# Fitting a nanobody to a strand of an immunity protein

How does a binder grip a surface where acidic side chains, histidines and small hydrophobic groups lie side by side along β-strands? Covering a polar group takes away its water, so the binder has to offer something in return. The target here is an Immunity protein 63 domain-containing protein from Enterobacterales, and the binder is a 124-residue nanobody. All structures and outcomes reflect a model's computed picture of the interface, and none comes from an experiment.

Target sequence: MKTIEELRAELLKIGQQLGGGVRPNYYFFIPDKPDGLATPYLEIHGEEYHFIVSERGIERERNVTLSDEDILYWFTDCGVRGMASSYAALNSSPDRTFRDVYFRRQYHLMFSIKPEWATRKHKEFAAILKL

Starting nanobody: QLQLVESGGGLVQAGGSLRLSCTASGRYLAMGWFRQGPGKEREFVASIRNYSGTTYYADSVKGRFTISRDNAKNTLYLQMNSLKSEDTAVYYCAKVSKSIRYSRPYEPSAYDVWGKGTRVTVSS

Structure prediction before any mutation:
Amino acid sequence: MKTIEELRAELLKIGQQLGGGVRPNYYFFIPDKPDGLATPYLEIHGEEYHFIVSERGIERERNVTLSDEDILYWFTDCGVRGMASSYAALNSSPDRTFRDVYFRRQYHLMFSIKPEWATRKHKEFAAILKL
Amino acid sequence: QLQLVESGGGLVQAGGSLRLSCTASGRYLAMGWFRQGPGKEREFVASIRNYSGTTYYADSVKGRFTISRDNAKNTLYLQMNSLKSEDTAVYYCAKVSKSIRYSRPYEPSAYDVWGKGTRVTVSS
Repeated sequence: MKTIEELRAELLKIGQQLGGGVRPNYYFFIPDKPDGLATPYLEIHGEEYHFIVSERGIERERNVTLSDEDILYWFTDCGVRGMASSYAALNSSPDRTFRDVYFRRQYHLMFSIKPEWATRKHKEFAAILKL
Repeated sequence: QLQLVESGGGLVQAGGSLRLSCTASGRYLAMGWFRQGPGKEREFVASIRNYSGTTYYADSVKGRFTISRDNAKNTLYLQMNSLKSEDTAVYYCAKVSKSIRYSRPYEPSAYDVWGKGTRVTVSS
């Protein structure tokens, strides 16, 4: 079991790797309480990691894992989506839609961390698109 | 490697009751009961979450079946009351040992460890 502080430190290292050190904390953070705006946060219960989304006091999702890698992947994915959204806002065009740039960027960011996480992200896209 | 052992199946008349037991080893995030009738796919019956104790039931069994657990004995139970011939099936105990999404209580793909099953036959 890792503490939230250990997970935060590992996530910061990932963010530094992806952002070249520029504002890694802006996208790569682990809240420990809800903010009312559906920002994912972490609760640790015994040996269980709980990844929680709450909006206006209503729990929308609770993803639970025993795996350090799963919880790091989920919070990395939050940061990767944030980075990719910013990138797509600046780099989409009539020929390359926001959605296409957004998905492609997420894949590439995950790949730079580890190929296995890019494969995982690709499977998630395939499931969403029903391809 | 048997991490889940079911017991308590048998023959019972319609309207009767039966209690299934499942002894588990190892850690889990959720446990549940599934069943498979003749010529049918395996279907969800009931589940319970480890942390919250929250229970979920298929509509076909709500009000008749009760899932419970005894954490001191690592044992999951299914109390089945008011049994119908449609309840005839092999009942499987299953657990989630990796990850689970609470909003998807009916998804059998999250259950990664399965028992061998116990047969329940409800005669009319």

Numbering is sequential along each chain and follows no antibody scheme. At the start, binder K98, I100 and Y102 form backbone hydrogen bonds with target L66, V64 and R62, as neighbouring strands do. Each trial makes substitutions in the current lead, the best nanobody so far.

## Trial 1: S97I+S103T

What does S97I+S103T do to the starting design?

The model finds it less likely to bind, so the start remains the current lead. Binder I97 only grazes target L66, as serine does. T103 loses the hydrogen bond that S103 makes to target E61, and binder R101 stops resting against that glutamate. A looser hold there may explain the decline.

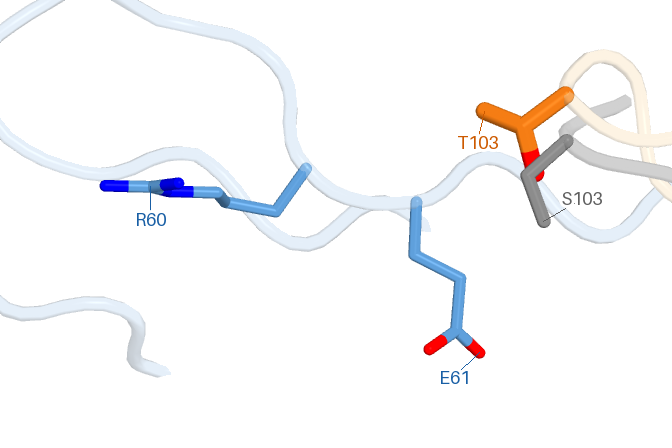
S103T beside target R60 and E61, with the old side chain gray, the new one orange and target residues blue. These views use one predicted model apiece and draw its polar contacts as dashes; only those that persist from model to model count as bonds in the text.

## Trial 2: S52G+K98V

How does the nanobody respond to S52G+K98V?

It is more likely to bind, by the model, and becomes the current lead. The contacts do not explain why. Binder position 52 has no lasting contact either way, V98 keeps the backbone hydrogen bonds to target T65 and L66, and binder Y51 loses its hydrogen bond to target H45. Valine's preference for strands may help.

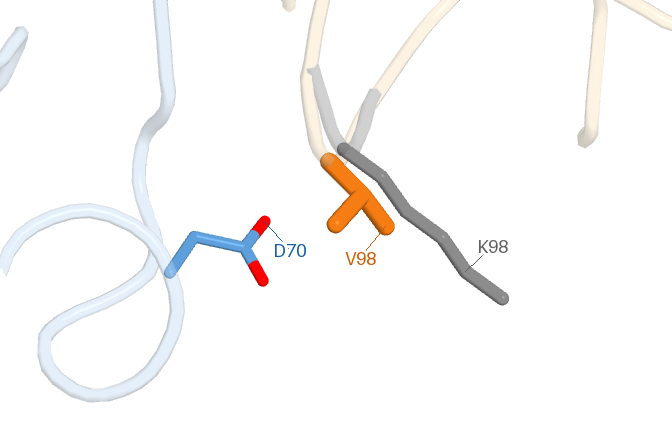
K98V shown with target D70.

## Trial 3: V98E+S99T

What follows from V98E+S99T?

Predicted binding becomes less likely, and the pair is dropped. Binder E98 keeps the backbone bonds, while T99 retains serine's packing against target T65 and W74 and adds hydrogen bonds to target T65 and D70. Target E48 trades a hydrogen bond with binder N50 for a salt bridge with binder R49, and binder Y51 shifts from target H50 to E48. These mixed changes offer no clear cause.

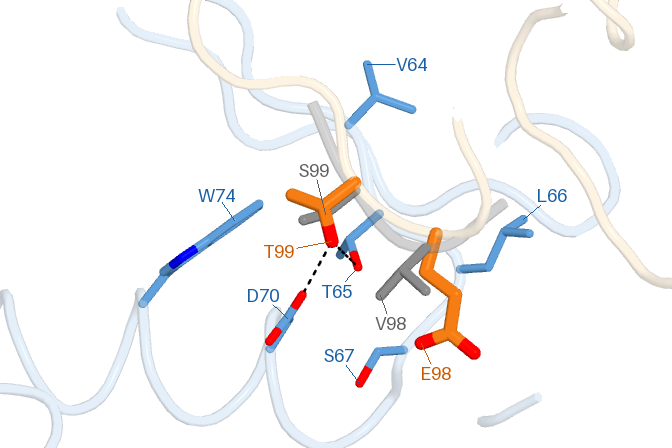
V98E+S99T near target T65, L66, D70 and W74.

## Trial 4: N50G+V98E

Where does N50G+V98E leave the design?

It is far less likely to bind in the model, which cannot place it reliably, and the current lead stays. Glycine removes the binder amide that hydrogen-bonds to target E48. Position 98 bonds through its backbone, which glutamate could preserve, but neither substitution is tested alone.

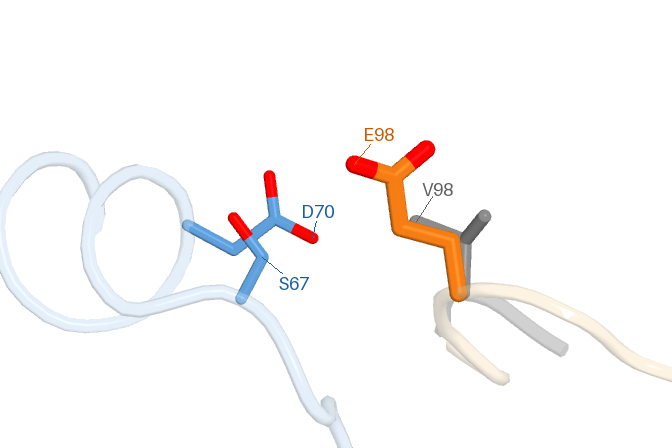
V98E beside target S67 and D70.

## Trial 5: I100W+R101K

What happens with I100W+R101K?

The modelled chance of binding falls sharply, with no trustworthy arrangement of the complex, so neither is kept. In the current lead, binder I100 pairs with the backbone of target V64, and binder R101 lies against target N63 and W74. A bulky tryptophan may disturb that pairing, and lysine lacks arginine's flat tip for packing.

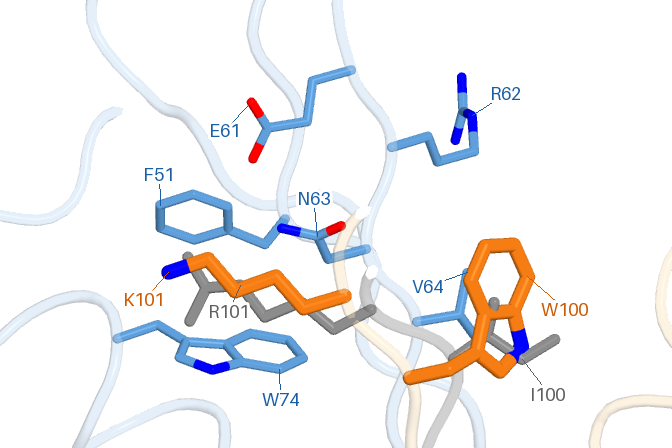
I100W+R101K with target residues including N63, V64 and W74.

## Trial 6: Y51Q+V98L+I100Y

How does Y51Q+V98L+I100Y compare with the current lead?

By the model it is much less likely to bind, and it is discarded without a dependable placement. Glutamine removes the binder ring that rests on target H45, H50 and R62. Binder positions 98 and 100 both lose β-branched side chains, which may help hold their backbone extended beside target V64 to L66.

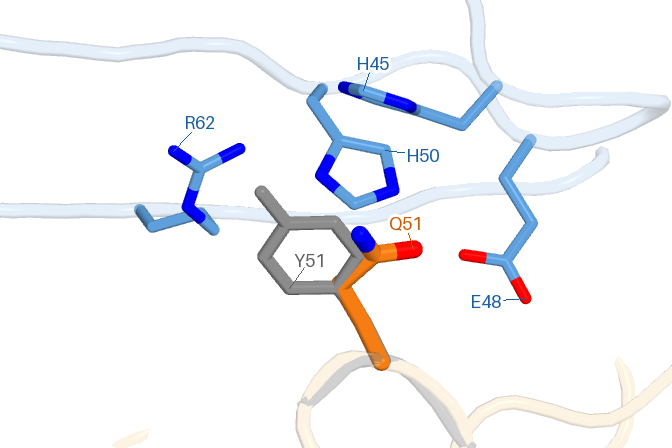
Y51Q, with the variant overlaid on the earlier design's pose, near target H45, E48, H50 and R62.

## Trial 7: S97A+Y102L

What is the effect of S97A+Y102L?

Binding is predicted to be far less likely, leaving the current lead in place. Before the substitutions, binder S97 only brushes target L66 and binder Y102 leans on target E61; afterwards the complex is too uncertain to read. Either the lost ring or a role for serine in shaping the loop could matter.

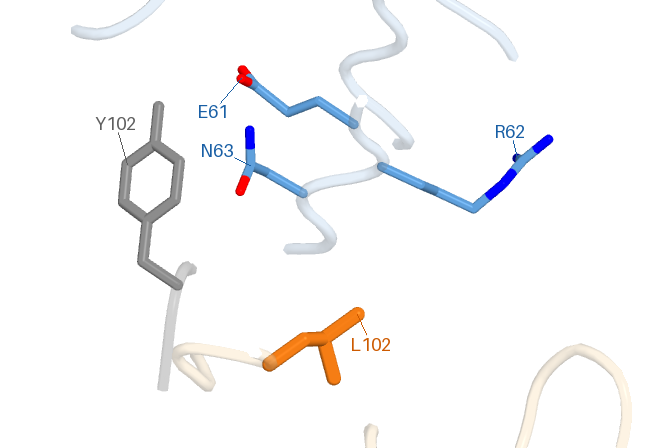
Y102L, with the variant superimposed on the earlier pose, beside target E61, R62 and N63.

## Trial 8: Y51G+Y102I

What comes of Y51G+Y102I?

The model rates this variant less likely to bind, and it is set aside. Binder I102 pairs with the backbone of target R62 and packs against target R62 and V64. However, binder G51 loses all of tyrosine's contacts, and binder S99 and R101 let go of target W74 and N63, respectively. The lost packing plausibly outweighs the gains.

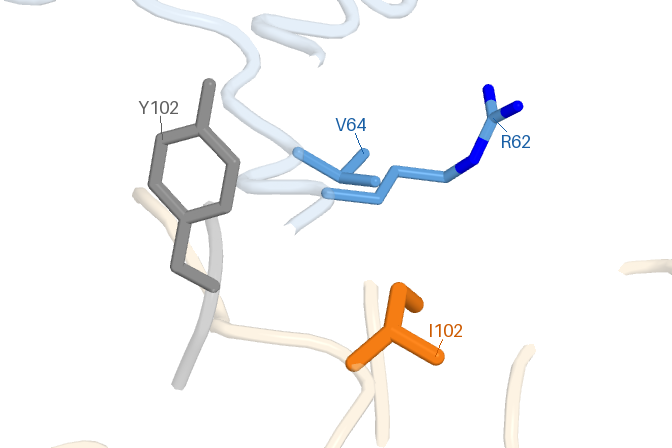
Y102I at target R62 and V64, with the old binder overlaid on the new pose.

## Trial 9: I100K+R101F

How does I100K+R101F fare?

It is far less likely to bind, according to the model, which finds no convincing fit, and it goes no further. Lysine replaces the β-branched binder residue paired with target V64, while phenylalanine replaces the arginine lying against target N63 and W74. As in trial 5, the two positions cannot be judged separately.

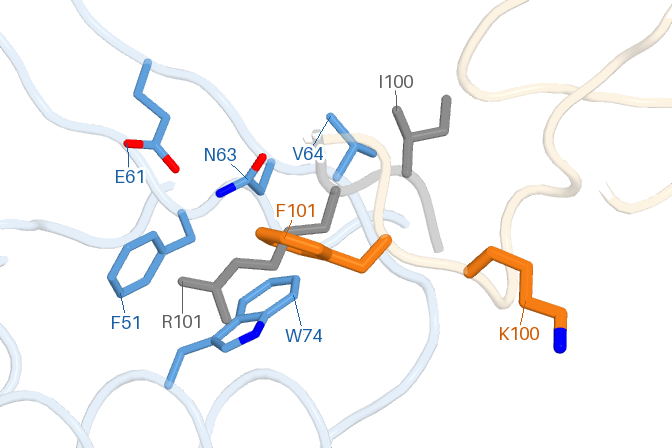
I100K+R101F near target E61, N63, V64 and W74.

## Trial 10: S99T+Y102W+P105R

What does S99T+Y102W+P105R bring?

The design is more likely to bind in the prediction, and all three substitutions enter the current lead. Binder T99 adds hydrogen bonds to target T65 and D70 while still packing against target T65 and W74. Binder W102 exchanges tyrosine's contact with target E61 for packing and backbone pairing with target R62. Binder position 105 makes no steady contact before or after.

Target E48 again switches from binder N50 to a salt bridge with binder R49. That switch and the threonine bonds also appear in trial 3, so they do not guarantee a gain.

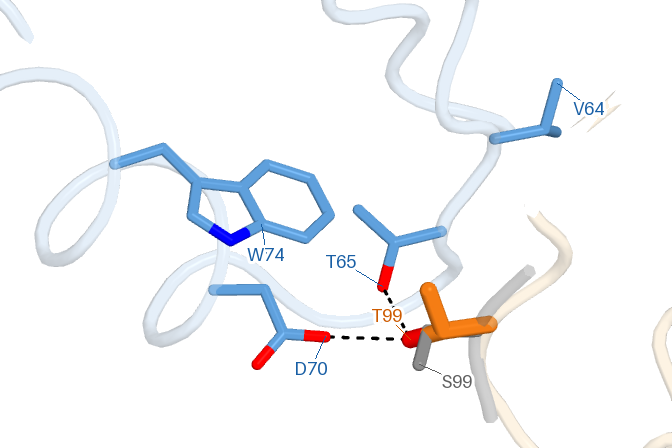
S99T among target V64, T65, D70 and W74.

## Trial 11: L29R+Y51S+R101T

What does the model make of L29R+Y51S+R101T?

It judges binding much less likely and cannot settle on a complex, so the current lead stands. Arginine puts a charge where binder L29 nestles against target E48, V64 and L66, a partly hydrophobic patch. Serine removes the ring lying on target H45, G46 and E48, and threonine cannot keep binder R101's salt bridge to target E61. Any of these could contribute.

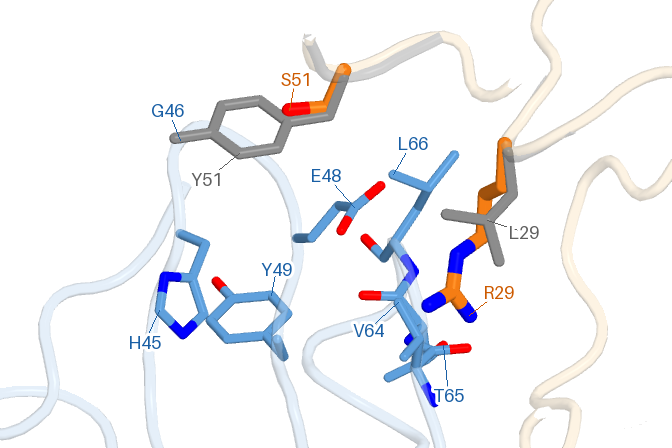
L29R+Y51S, with the variant placed on the earlier pose, near target H45, E48, V64 and L66.

## Trial 12: R27Y+I100V+S103G

Does R27Y+I100V+S103G alter the prediction?

It is about as likely to bind as the current lead, by the model, and is not adopted. Binder Y27 gives up a salt bridge with target E47 but hydrogen-bonds to target E48, which loses its salt bridge with binder R49. Binder V100, still β-branched, keeps the backbone bond to target V64 without isoleucine's packing, and binder G103 loses only a faint touch on target E61. Gains and losses seem to balance.

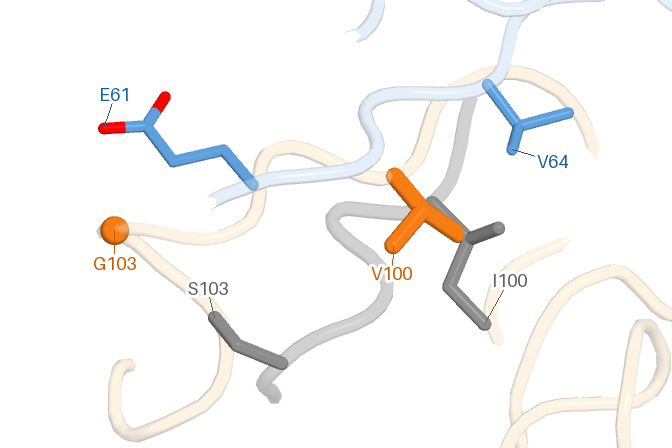
I100V+S103G beside target E61 and V64.

## Trial 13: A30L+V98E

What results from A30L+V98E?

Modelled binding becomes more likely, making this the current lead. Binder position 30 has no steady target contact as either residue, and binder E98 repeats valine's backbone bonds to target T65 and L66. Binder R27 loses its salt bridge to target E47, and binder I100 its packing on target V64, so the contacts leave the gain unexplained. Leucine might support the binder's own loops, but it is not tested alone.

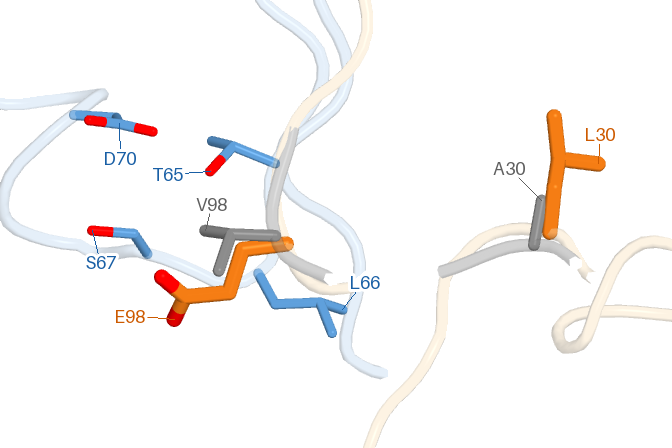
A30L+V98E with target T65, L66, S67 and D70.

## Trial 14: E98K+T99S+W102Y

What if E98K+T99S+W102Y restores the starting residues at these positions?

The nanobody is less likely to bind in the model's view, and the reversions are dropped. Binder K98 and Y102 preserve the contacts at their positions, and binder R27 regains its salt bridge to target E47. Binder S99, though, loses the hydrogen bonds to target T65 and D70 and the packing on target W74. That is the visible cost, but it need not be the cause.

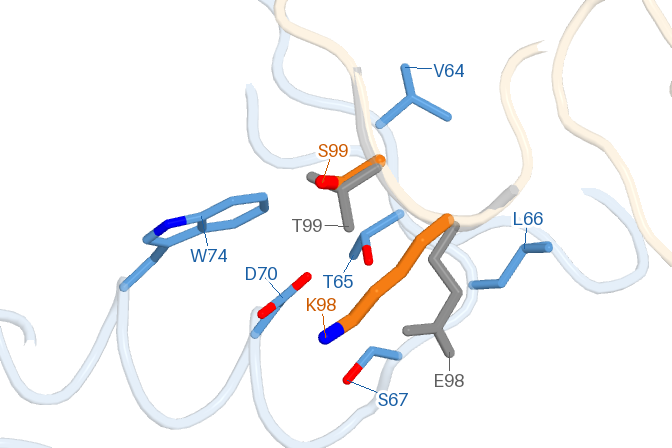
E98K+T99S near target T65, L66, D70 and W74.

## Trial 15: R49I+Y51F

How does the design take R49I+Y51F?

Its predicted likelihood of binding drops steeply, so the current lead is retained. Binder F51 packs against target H45, G46 and E48 just as tyrosine does. Binder I49 cannot form arginine's salt bridge and scarcely reaches target E48. The lost charge pair is the likelier cause, although the missing hydroxyl may contribute.

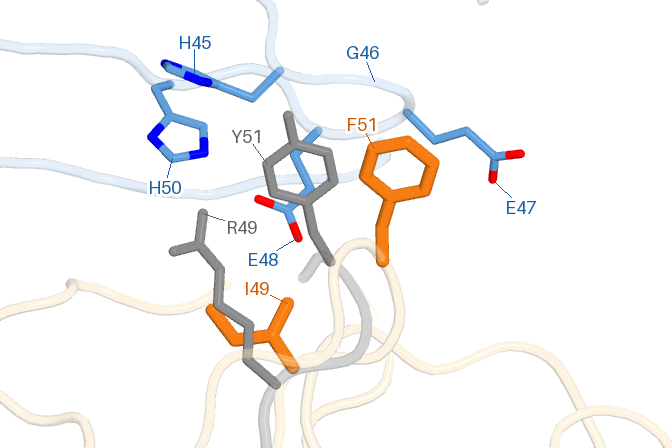
R49I+Y51F facing target H45, G46, E47, E48 and H50.

## Trial 16: S97F+R101S

What difference does S97F+R101S make?

The model considers binding less likely, and neither is carried forward. Binder F97 only skims target L66, like serine. Binder S101 keeps arginine's faint contacts with target R62 and N63 but loses the one with target E61, while binder E98 gains packing on target L66. Such small shifts do not account for the result.

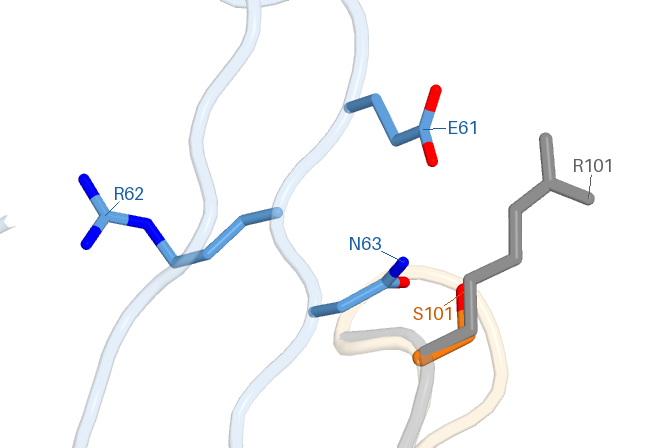
R101S alongside target E61, R62 and N63.

## Trial 17: M31L+T99S

How does M31L+T99S turn out?

The computed likelihood of binding is essentially unchanged, and the current lead stays. Binder position 31 has no lasting target contact in either form. Binder S99 again loses the hydrogen bonds and the contact with target W74, keeping only its packing on target T65. Threonine's extra contacts thus appear dispensable here, unless M31L compensates.

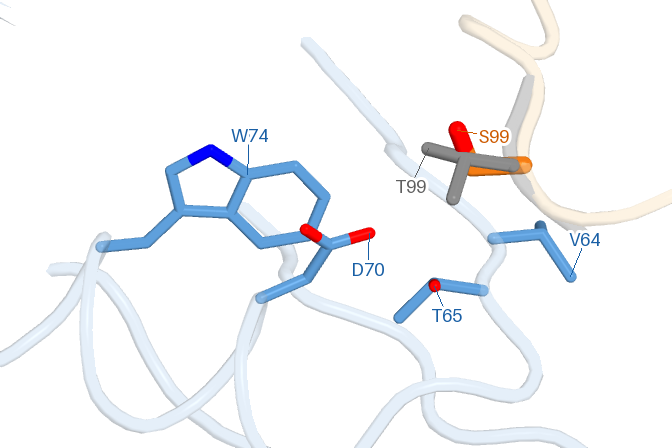
T99S with target V64, T65, D70 and W74.

## What does this target want from a binder?

The best design overall comes from trial 13 and carries A30L+S52G+K98E+S99T+Y102W+P105R. By the model, it is far more likely to bind than the start, and its interface is confidently predicted.

Final nanobody: QLQLVESGGGLVQAGGSLRLSCTASGRYLLMGWFRQGPGKEREFVASIRNYGGTTYYADSVKGRFTISRDNAKNTLYLQMNSLKSEDTAVYYCAKVSETIRWSRRYEPSAYDVWGKGTRVTVSS

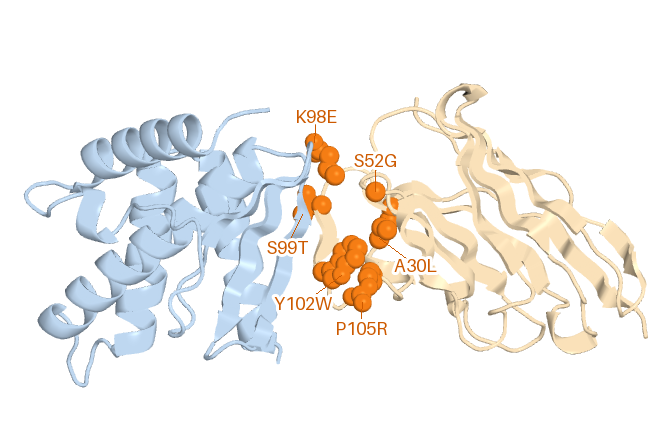
The whole final complex, with the target pale blue, the binder pale orange and side chains that differ from the start as orange spheres.

The predictions favor a binder strand whose positions 98, 100 and 102 pair with the backbone of target L66, V64 and R62. Binder position 98 keeps that pairing as lysine, valine or glutamate, while 100 appears to suit isoleucine or valine. The best design has tryptophan at 102 and threonine at 99, the latter reaching target T65, D70 and W74, though serine can serve there.

Beside the strand, the predictions favor binder L29 against target V64 and L66, binder R49 opposite target E48, and an aromatic ring at binder position 51 against target H45. They disfavor variants that remove those features, put an aliphatic residue at binder position 102, place a large aromatic or lysine at 100, or replace R101. All these preferences are inferred from combined substitutions, and context matters: V98E and S99T fare poorly as a pair in trial 3, yet both residues belong to the best design.